Residue by residue: a nanobody against an SRPBCC domain-containing protein from Microbacterium

The target is an SRPBCC domain-containing protein from Microbacterium, and the sequence used here may be one domain of it. Proteins of this superfamily typically fold around a deep, largely hydrophobic pocket.
Target sequence: MNDAGHGGVFALTGSFTIPLDLTAPPEQVWRLFAELPLRRTWVRMPGPSSTVTHELDFRAGGEERLSNTFVSGDIREHLQNRTTFLDIVPNERIISTYTAVVAGSLRWVSLVTVDLTAAGGGTRLGWTEQYSFANLGTPDGSDDVKHLVGGTRLRLNGLVAACSALDRGV

The binder is a nanobody, a single antibody domain that reaches its target mainly through three loops, CDR1, CDR2 and CDR3. Residues are numbered sequentially along each chain shown.
Starting binder sequence: EVQLVESGGGLVQPGGSLRLSCAASDYPLALYIVGWYRQAPGKGREFVAAIGLDGSTKYADSVKGRFTISRDNSKNTVYLQMNSLRAEDTAVYYCAAKYFQSLRARYWGQGTQVTVSS

The predicted pose of the binder on its target:
């Protein structure tokens, strides 16, 4: 009973879409996903950069892996984030899976679709995520969903900033 | 090894006010649930206040109506405004940040002393 998150016996699942308007054309926005140095500016695992590992193989069948270990007193939490790219249409769409593993156990898994559409010299980006929680940080899961959606929104705000910086550096 | 730095502690008279700050270098606190905890001499560390990624707040009953937690993500800083201070608020105040994906681990600051005495 107490594992269900919503007070029921079923896993906590759901979906959300975050639309985003970017000033760069799709080809430039694409670089922020495809090139590890640029991706690293907005896709960040927390912790000192010297202890975070980040590997990217951006192709269909490739993976992204991020990891770090958090230590707080006697608590050690090893975080591992893994993306598996299932389909990539250059400059247009990415379909991937995303897993968040904490202390060796799956916290959640998502199917993520990123769409890029040219719009007025810039790009309309859609981030659609369909998630399932395997392990909750709160008994009813209410904070877990808010934190997943909010954390994703904040990461995408970092993407906007990275896009602006790329325009100025080109 | 994440470095959280508290500041703003000090000596204050009963009924006075202090504003504590918690700042991080190199890490966006916006992605963290941030809380304040305190520890009086000879006592355990107790929860004071927390602010979530969405700006929602929680307070211990002993500080409701007197303390206000807030965040300014543009300054990468979380604040604790403490009004109507009492002798029993005397403690070392610690900032703690939990990454939203984490279950248990928190990063802690070194603490800042608040002393309320006449």
């Amino acid at each position: 009973m107490n594992d269900a998150g919503h007070g029921g016996v079923f896993a906590l699942t759901g979906s959300f879409t975050i639309p985003l308007d970017l000033t760069a054309p799709p080809e430039q926005v694409w670089r922020l996903f495809a090139e590890l140095p640029l991706r690293r500016t907005w896709v960040r695992m927390p912790g000192p950069s010297s202890t975070v590992t980040h590997e990217l193989d951006f192709r269909a069948g490739g993976e992204e892996r991020l990891s770090n270990t958090f230590v707080s007193g006697d608590i050690r939490e090893h975080l591992q984030n893994r993306t598996t790219f299932l389909d990539i249409v250059p400059n247009e769409r990415i379909i991937s899976t995303y897993t968040a593993v904490v202390a060796g156990s799956l916290r959640w898994v998502s199917l993520v679709t990123v769409d890029l559409t040219a719009a007025g010299g810039g790009t309309r980006l859609g981030w659609t995520e369909q998630y399932s929680f395997a392990n909750l940080g709160t008994p009813d899961g209410s904070d877990d969903v808010k934190h997943l959606v909010g954390g994703t929104r904040l990461r995408l705000n970092g993407l906007v900033a990275a896009c602006s910086a790329l325009d100025r550096g080109v | 090894e994440v470095q959280l730095v508290e500041s703003g502690g000090g000596l204050v008279q009963p009924g006075g006010s202090l504003r504590l700050s918690c700042a991080a270098s190199d890490y966006p606190l916006a992605l963290y649930i941030v809380g304040w905890y305190r520890q009086a001499p000879g006592k355990g560390r107790e929860f004071v206040a927390a602010i979530g990624l969405d700006g929602s707040t929680k307070y211990a009953d002993s500080v409701k109506g007197r303390f206000t937690i807030s965040r300014d993500n543009s300054k990468n800083t979380v604040y604790l405004q403490m009004n109507s201070l009492r002798a029993e608020d005397t403690a070392v105040y610690y900032c703690a940040a939990k990454y939203f994906q984490s279950l248990r681990a928190r990063y802690w600051g070194q603490g800042t002393q608040v002393t309320v005495s006449s």

The site on the target has three parts: a loop around M45, P46 and G47; a group of strands carrying F70, E77, L79, N81, V102, R107 and W108; and a helix with D143, K146, H147, G151 and L154. In the starting model, binder CDR1 lies against the loop and helix, CDR2 meets the helix, and CDR3 runs along the strands. Structures and binding effects alike are computed estimates, and no experiment has tested them. Each round changes the best design so far, called the reference.

Problem 1. Should I prioritize Q101M, in CDR3, when choosing which binders to make?

Solution. No, deprioritize it; predicted binding falls. In the reference, the binder's Q101 hydrogen-bonds to target N81, pairs through its backbone with R107 and rests against W108. The model cannot settle where M101 goes. M is close to Q in size but cannot replace its side-chain hydrogen bond, which probably matters here. The reference stays as it was.

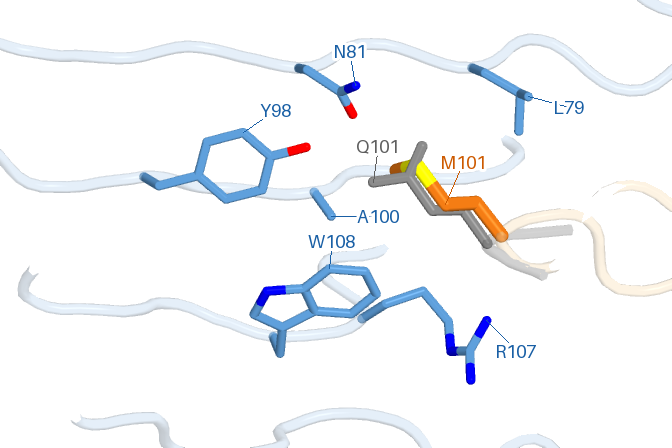
Close-up of Q101M, with the old side chain in gray, the new one in orange and target residues including N81, R107 and W108 in blue. The close-ups each come from a single predicted structure, whose polar contacts are dashed; only those that persist from model to model count as bonds in the text.

Problem 2. Could you give me your best estimate of whether Q101W strengthens, weakens or preserves binding to the target?

Solution. Weakens, by this estimate. The same Q101 contacts with N81, R107 and W108 are at stake, and W101 has no dependable modelled position either. W is much bulkier than Q, so a likely reason is that it does not fit where Q sat. The reference still carries Q101.

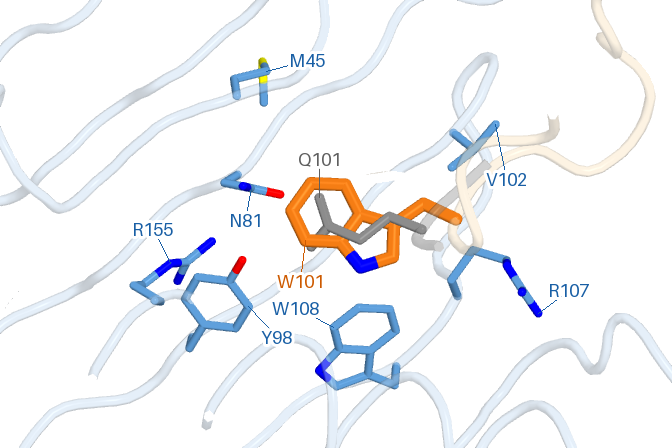
Close-up of Q101W beside target residues including N81, R107 and W108.

Problem 3. Does I33S, in CDR1, reduce binding to the target?

Solution. Yes, the prediction is that it reduces it. I33 rests against H147 on the target's helix, while the placement of S33 is uncertain. S is small and polar, so it probably gives up the hydrophobic surface that I offers. I33 stays in the reference.

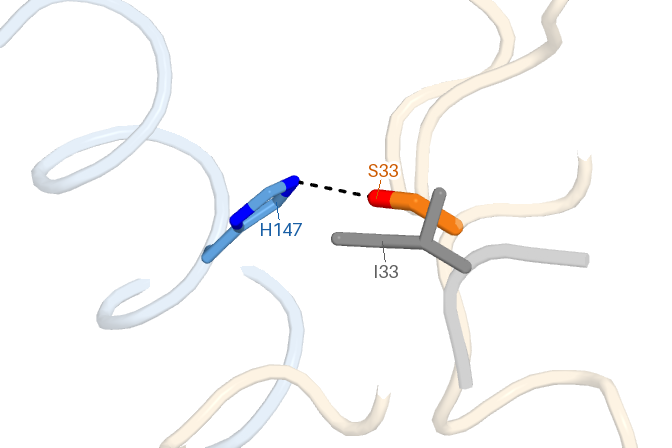
Close-up of I33S beside target residue H147.

Problem 4. What happens to binding in the Y99D/Q101M variant, with both replacements in CDR3?

Solution. It likely goes down. Y99 sits among P46, F70 and L79 of the target, and Q101 holds N81, R107 and W108. Neither new side chain is placed reliably. D99 would bring a negative charge to a mostly hydrophobic patch, a plausible cost, but the round cannot divide the loss between the two positions. The reference is unchanged.

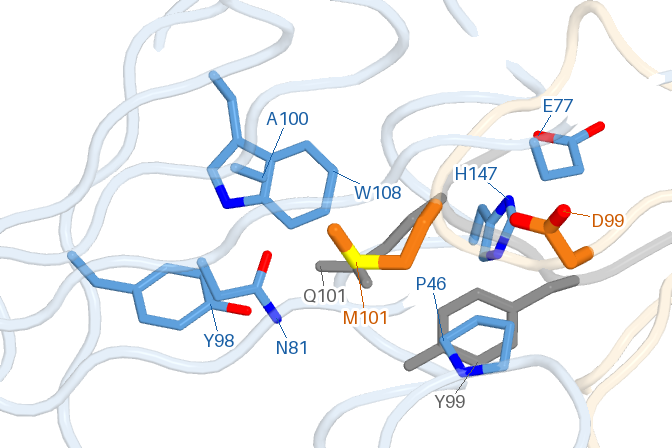
Close-up of Y99D/Q101M beside target residues including P46, N81 and W108.

Problem 5. Should I prioritize L53I/Y99R/R104Q, one replacement in CDR2 and two in CDR3, when choosing which binders to make?

Solution. No, deprioritize it; predicted binding falls sharply. L53 touches H147, Y99 fills the P46, F70 and L79 patch, and R104 lies against I75 while its backbone pairs with E77. All three new residues lack a trustworthy position. A charged R99 probably suits that hydrophobic patch poorly, though three replacements came together and none can be singled out. The reference stands.

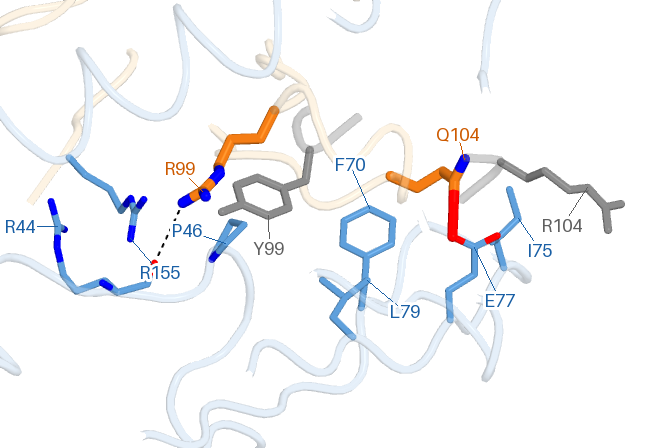
Close-up of Y99R and R104Q beside target residues including P46, F70, I75, E77 and L79.

Problem 6. Could you give me your best estimate of whether Y27Q, in CDR1, strengthens, weakens or preserves binding to the target?

Solution. Strengthens, by this estimate. Y27 hydrogen-bonds to the backbone of target G47 and touches that residue, and Q27 does both as well. Nearby, P28 gains contact with P46, while F100 loses L148. These small shifts do not clearly explain the gain. Y27Q is carried forward, so the reference now has Q27.

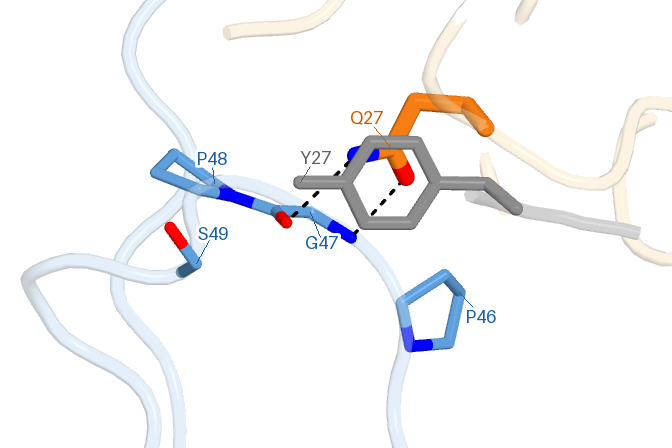
Close-up of Y27Q beside target residues P46, G47, P48 and S49.

Problem 7. Does Y99D, now made alone, reduce binding to the target?

Solution. Yes, it is predicted to reduce it. In the new reference, Y99 touches M45, P46, F70 and L79. D99 keeps only P46 and F70, and CDR1 contacts with P46 and L154 disappear too. F100 picks up F133 and D144, without rescuing the prediction. D is smaller than Y and charged, which probably explains the poorer fit. The reference keeps Y99.

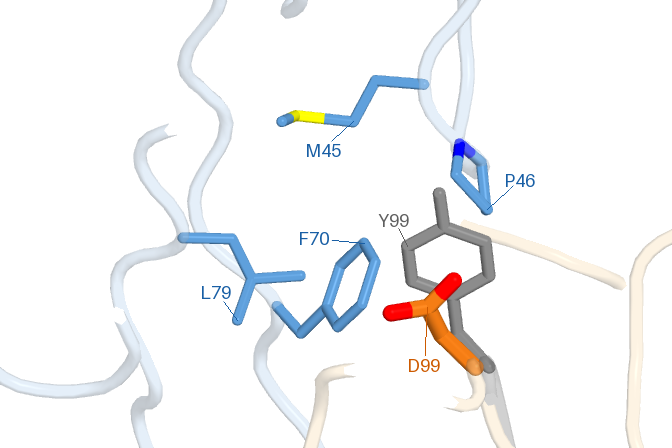
Close-up of Y99D beside target residues M45, P46, F70 and L79.

Problem 8. What happens to binding in the L31F/Y107S variant, with one replacement in CDR1 and one in CDR3?

Solution. It likely stays put. L31 touches P46 and L154, and F31 keeps only L154. Y107 touches F70 and V71 and hydrogen-bonds to the backbone of V71, whereas S107 makes no lasting contact with the target. The contacts alone would suggest a loss, and the pair cannot show whether one replacement offsets the other. Neither is carried forward.

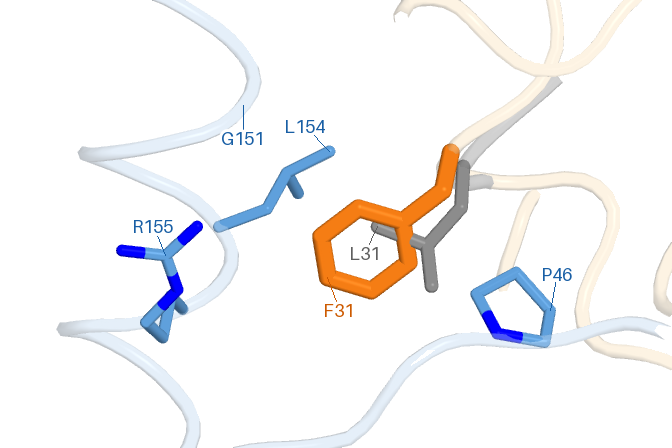
Close-up of L31F beside target residues P46, G151, L154 and R155.

Problem 9. Should I prioritize P28D/Y99Q/R104H, one replacement in CDR1 and two in CDR3, when choosing which binders to make?

Solution. No, deprioritize it; predicted binding falls. P28 loses P46, and D28 only grazes R44. Q99 keeps P46, F70 and L79 but gives up M45. H104 retains the backbone pairing with E77 but not the contact with I75. The shared theme may be less hydrophobic contact, but the three effects cannot be separated. The reference is unchanged.

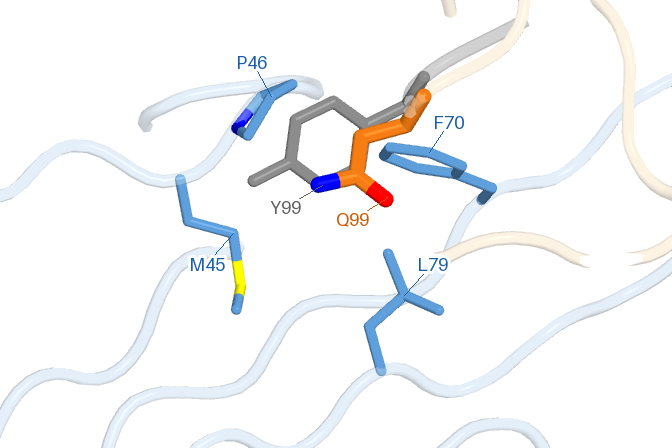
Close-up of Y99Q beside target residues M45, P46, F70 and L79.

Problem 10. Could you give me your best estimate of whether L31Y/L53I/L103F, one replacement in each CDR, strengthens, weakens or preserves binding to the target?

Solution. Strengthens, by this estimate. Y31 keeps L154 but drops P46, and I53 holds the same H147, G150 and L154 as L53 did. F103 keeps V102, R107 and the backbone pairing with E77, then adds N135 and G137. The larger aromatic side chain at 103 is a likely contributor, though the round does not isolate it. All three replacements join the reference.

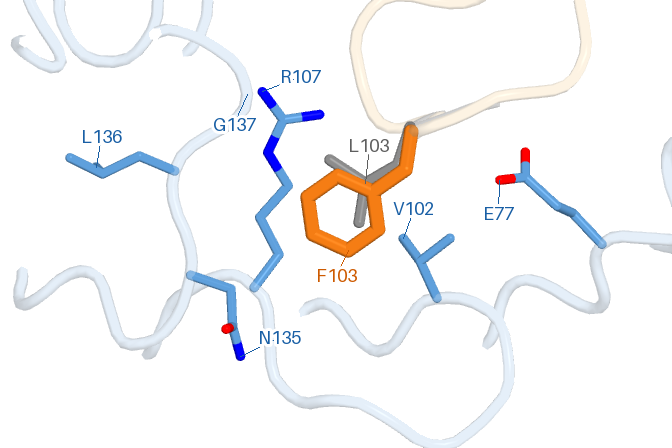
Close-up of L103F beside target residues including V102, R107, N135 and G137.

Problem 11. Does Y31F, in CDR1, reduce binding to the target?

Solution. No, predicted binding holds. Y31 and F31 both rest against L154. The two differ only by a hydroxyl group, so that group seems to matter little here. Y31 remains in the reference.

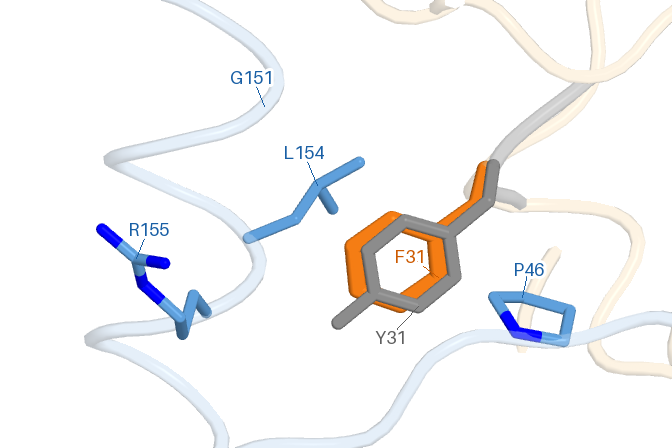
Close-up of Y31F beside target residues P46, G151, L154 and R155.

Problem 12. What happens to binding in the Y31D/I53L variant, with replacements in CDR1 and CDR2?

Solution. It likely goes down, and by a wide margin. D31 trades the contact with L154 for a salt bridge to target R44. L53 keeps G150 and L154 but loses H147, and contacts from Q27, P28 and Y99 to the 45 to 47 loop vanish. The new salt bridge apparently does not repay what is lost, though the pair leaves the blame undivided. The reference keeps Y31 and I53.

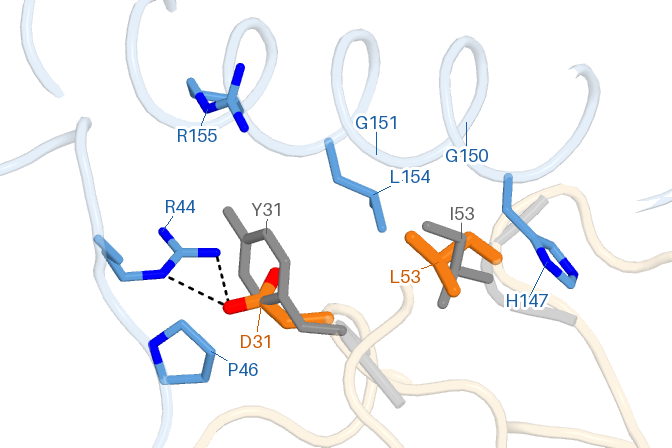
Close-up of Y31D/I53L beside target residues including R44, H147, G150 and L154.

Problem 13. Should I prioritize Y32I/Y99M, in CDR1 and CDR3, when choosing which binders to make?

Solution. No, deprioritize it; predicted binding falls steeply. Y32 touches P46, and Y99 spans M45, P46, F70 and L79. The model is unsure where either new side chain sits. Both replacements are hydrophobic but not aromatic, which suggests that greasiness alone is not enough, without showing which position costs more. Both tyrosines stay.

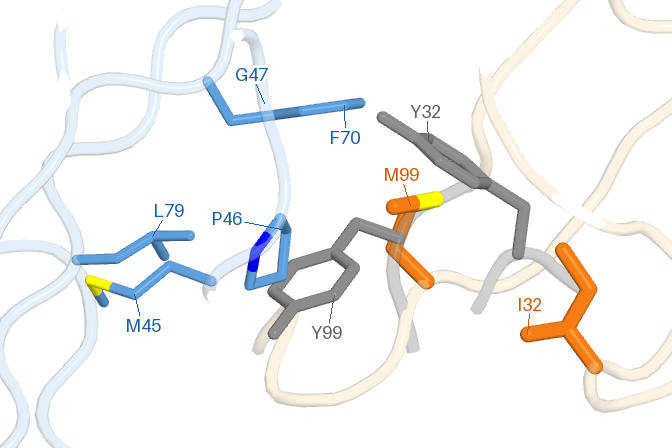
Close-up of Y32I/Y99M beside target residues M45, P46, G47, F70 and L79.

Problem 14. Could you give me your best estimate of whether S56E/F103M, in CDR2 and CDR3, strengthens, weakens or preserves binding to the target?

Solution. Preserves it, by this estimate. S56 makes only a marginal contact with K146, whereas E56 forms a salt bridge with it but also sits near D143, which carries the same negative charge. M103 keeps most of F103's contacts and loses N135. Attraction and repulsion around E56 may partly cancel. The reference is unchanged.

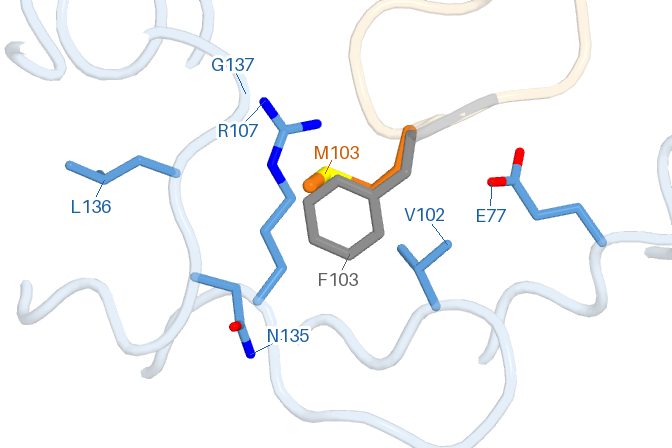
Close-up of F103M beside target residues including E77, V102, R107, N135 and G137.

Problem 15. Does I33L/A105I, in CDR1 and CDR3, reduce binding to the target?

Solution. Yes, it is expected to reduce it. L33 still touches H147. I105 reaches more of the target than A105, adding V71, S72 and I75 to F70 and E77, yet the backbone hydrogen bond to E77 is gone. The bulkier side chain may cost that pairing, but the two replacements were not tested apart. I33 and A105 remain.

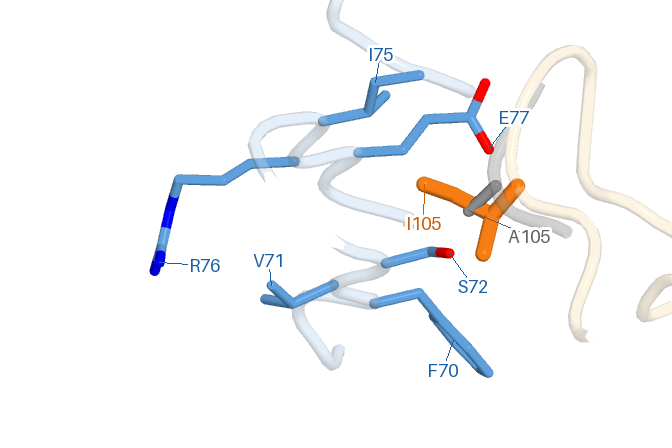
Close-up of A105I beside target residues including F70, V71, I75 and E77.

Problem 16. What happens to binding in the Y99H variant?

Solution. It likely goes down, and by a large amount. H99 keeps P46 and F70 but loses M45 and L79, and P28 and Y32 both lose P46. H is aromatic but smaller and more polar than Y, so it probably fills this patch less well. Y99 stays in the reference.

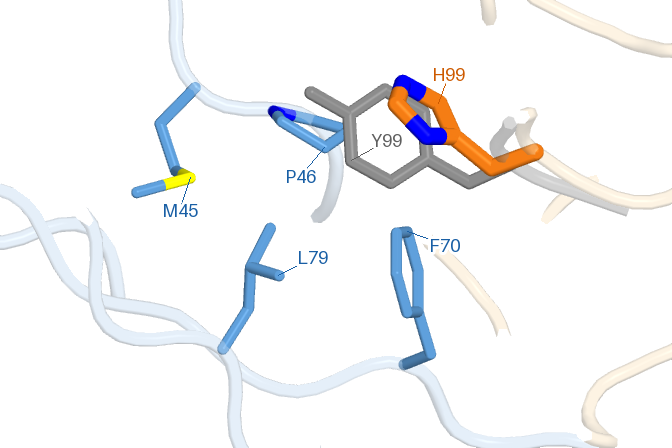
Close-up of Y99H beside target residues M45, P46, F70 and L79.

Problem 17. Should I prioritize G52D/F100Y, in CDR2 and CDR3, when choosing which binders to make?

Solution. Yes, prioritize it; predicted binding rises. G52 barely meets H147, while D52 forms a salt bridge with K146 and a hydrogen bond with H147, despite lying near the like-charged D143. Y100 keeps F100's contacts with R107, H147 and G151. S102 loses its hydrogen bonds to E77 and R107. The new charge pairing is a likely help, but the two replacements arrived together. Both join the reference.

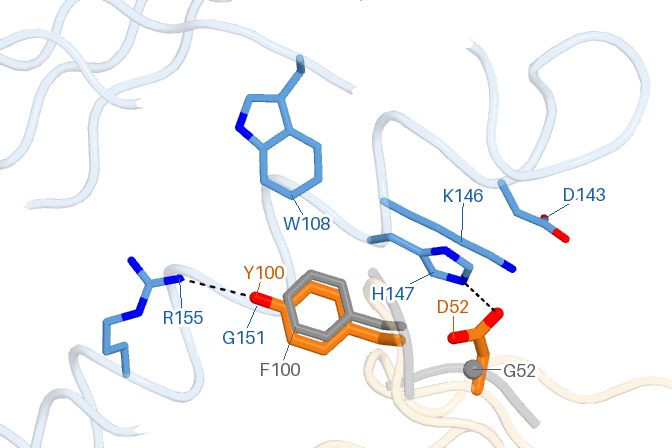
Close-up of G52D/F100Y beside target residues including D143, K146, H147 and G151.

This last reference is the best design overall, predicted to bind far better than the start. It carries Y27Q, L31Y, G52D, L53I, F100Y and L103F.
Final binder sequence: EVQLVESGGGLVQPGGSLRLSCAASDQPLAYYIVGWYRQAPGKGREFVAAIDIDGSTKYADSVKGRFTISRDNSKNTVYLQMNSLRAEDTAVYYCAAKYYQSFRARYWGQGTQVTVSS

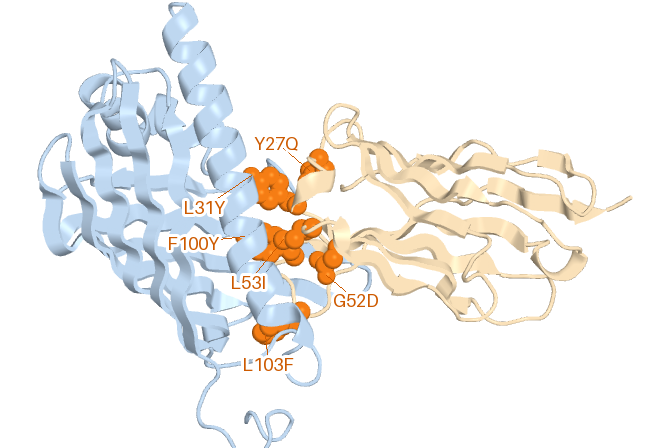
The whole final complex, with the target in pale blue, the binder in pale orange and the side chains that differ from the start as orange spheres.

What does this target want from a binder? The predictions favor a tyrosine at 99, set among M45, P46, F70 and L79. D and H each do worse alone there, and R, Q and M appear only in combinations that also do worse. They favor Q at 101, facing N81, R107 and W108, since both M and W fall short. At 33, I is the safer choice against H147: S does worse alone, and L does worse alongside A105I.

Position 31 accepts Y or F near L154, while D appears only in a pair that does much worse. At 103 a large hydrophobic side chain suits V102 and R107; F came in with a gain, and M held level beside S56E. Near K146, a negative charge at 52 looks useful, but E at 56 brought no net gain in its pair, and D143 nearby is a reason for caution. K58, which forms a salt bridge with D143, was never varied. Q27 is favored for reasons the contacts leave open. Above all, the predictions advise against putting charge into the patch around Y99, or assuming that extra contacts always mean stronger binding.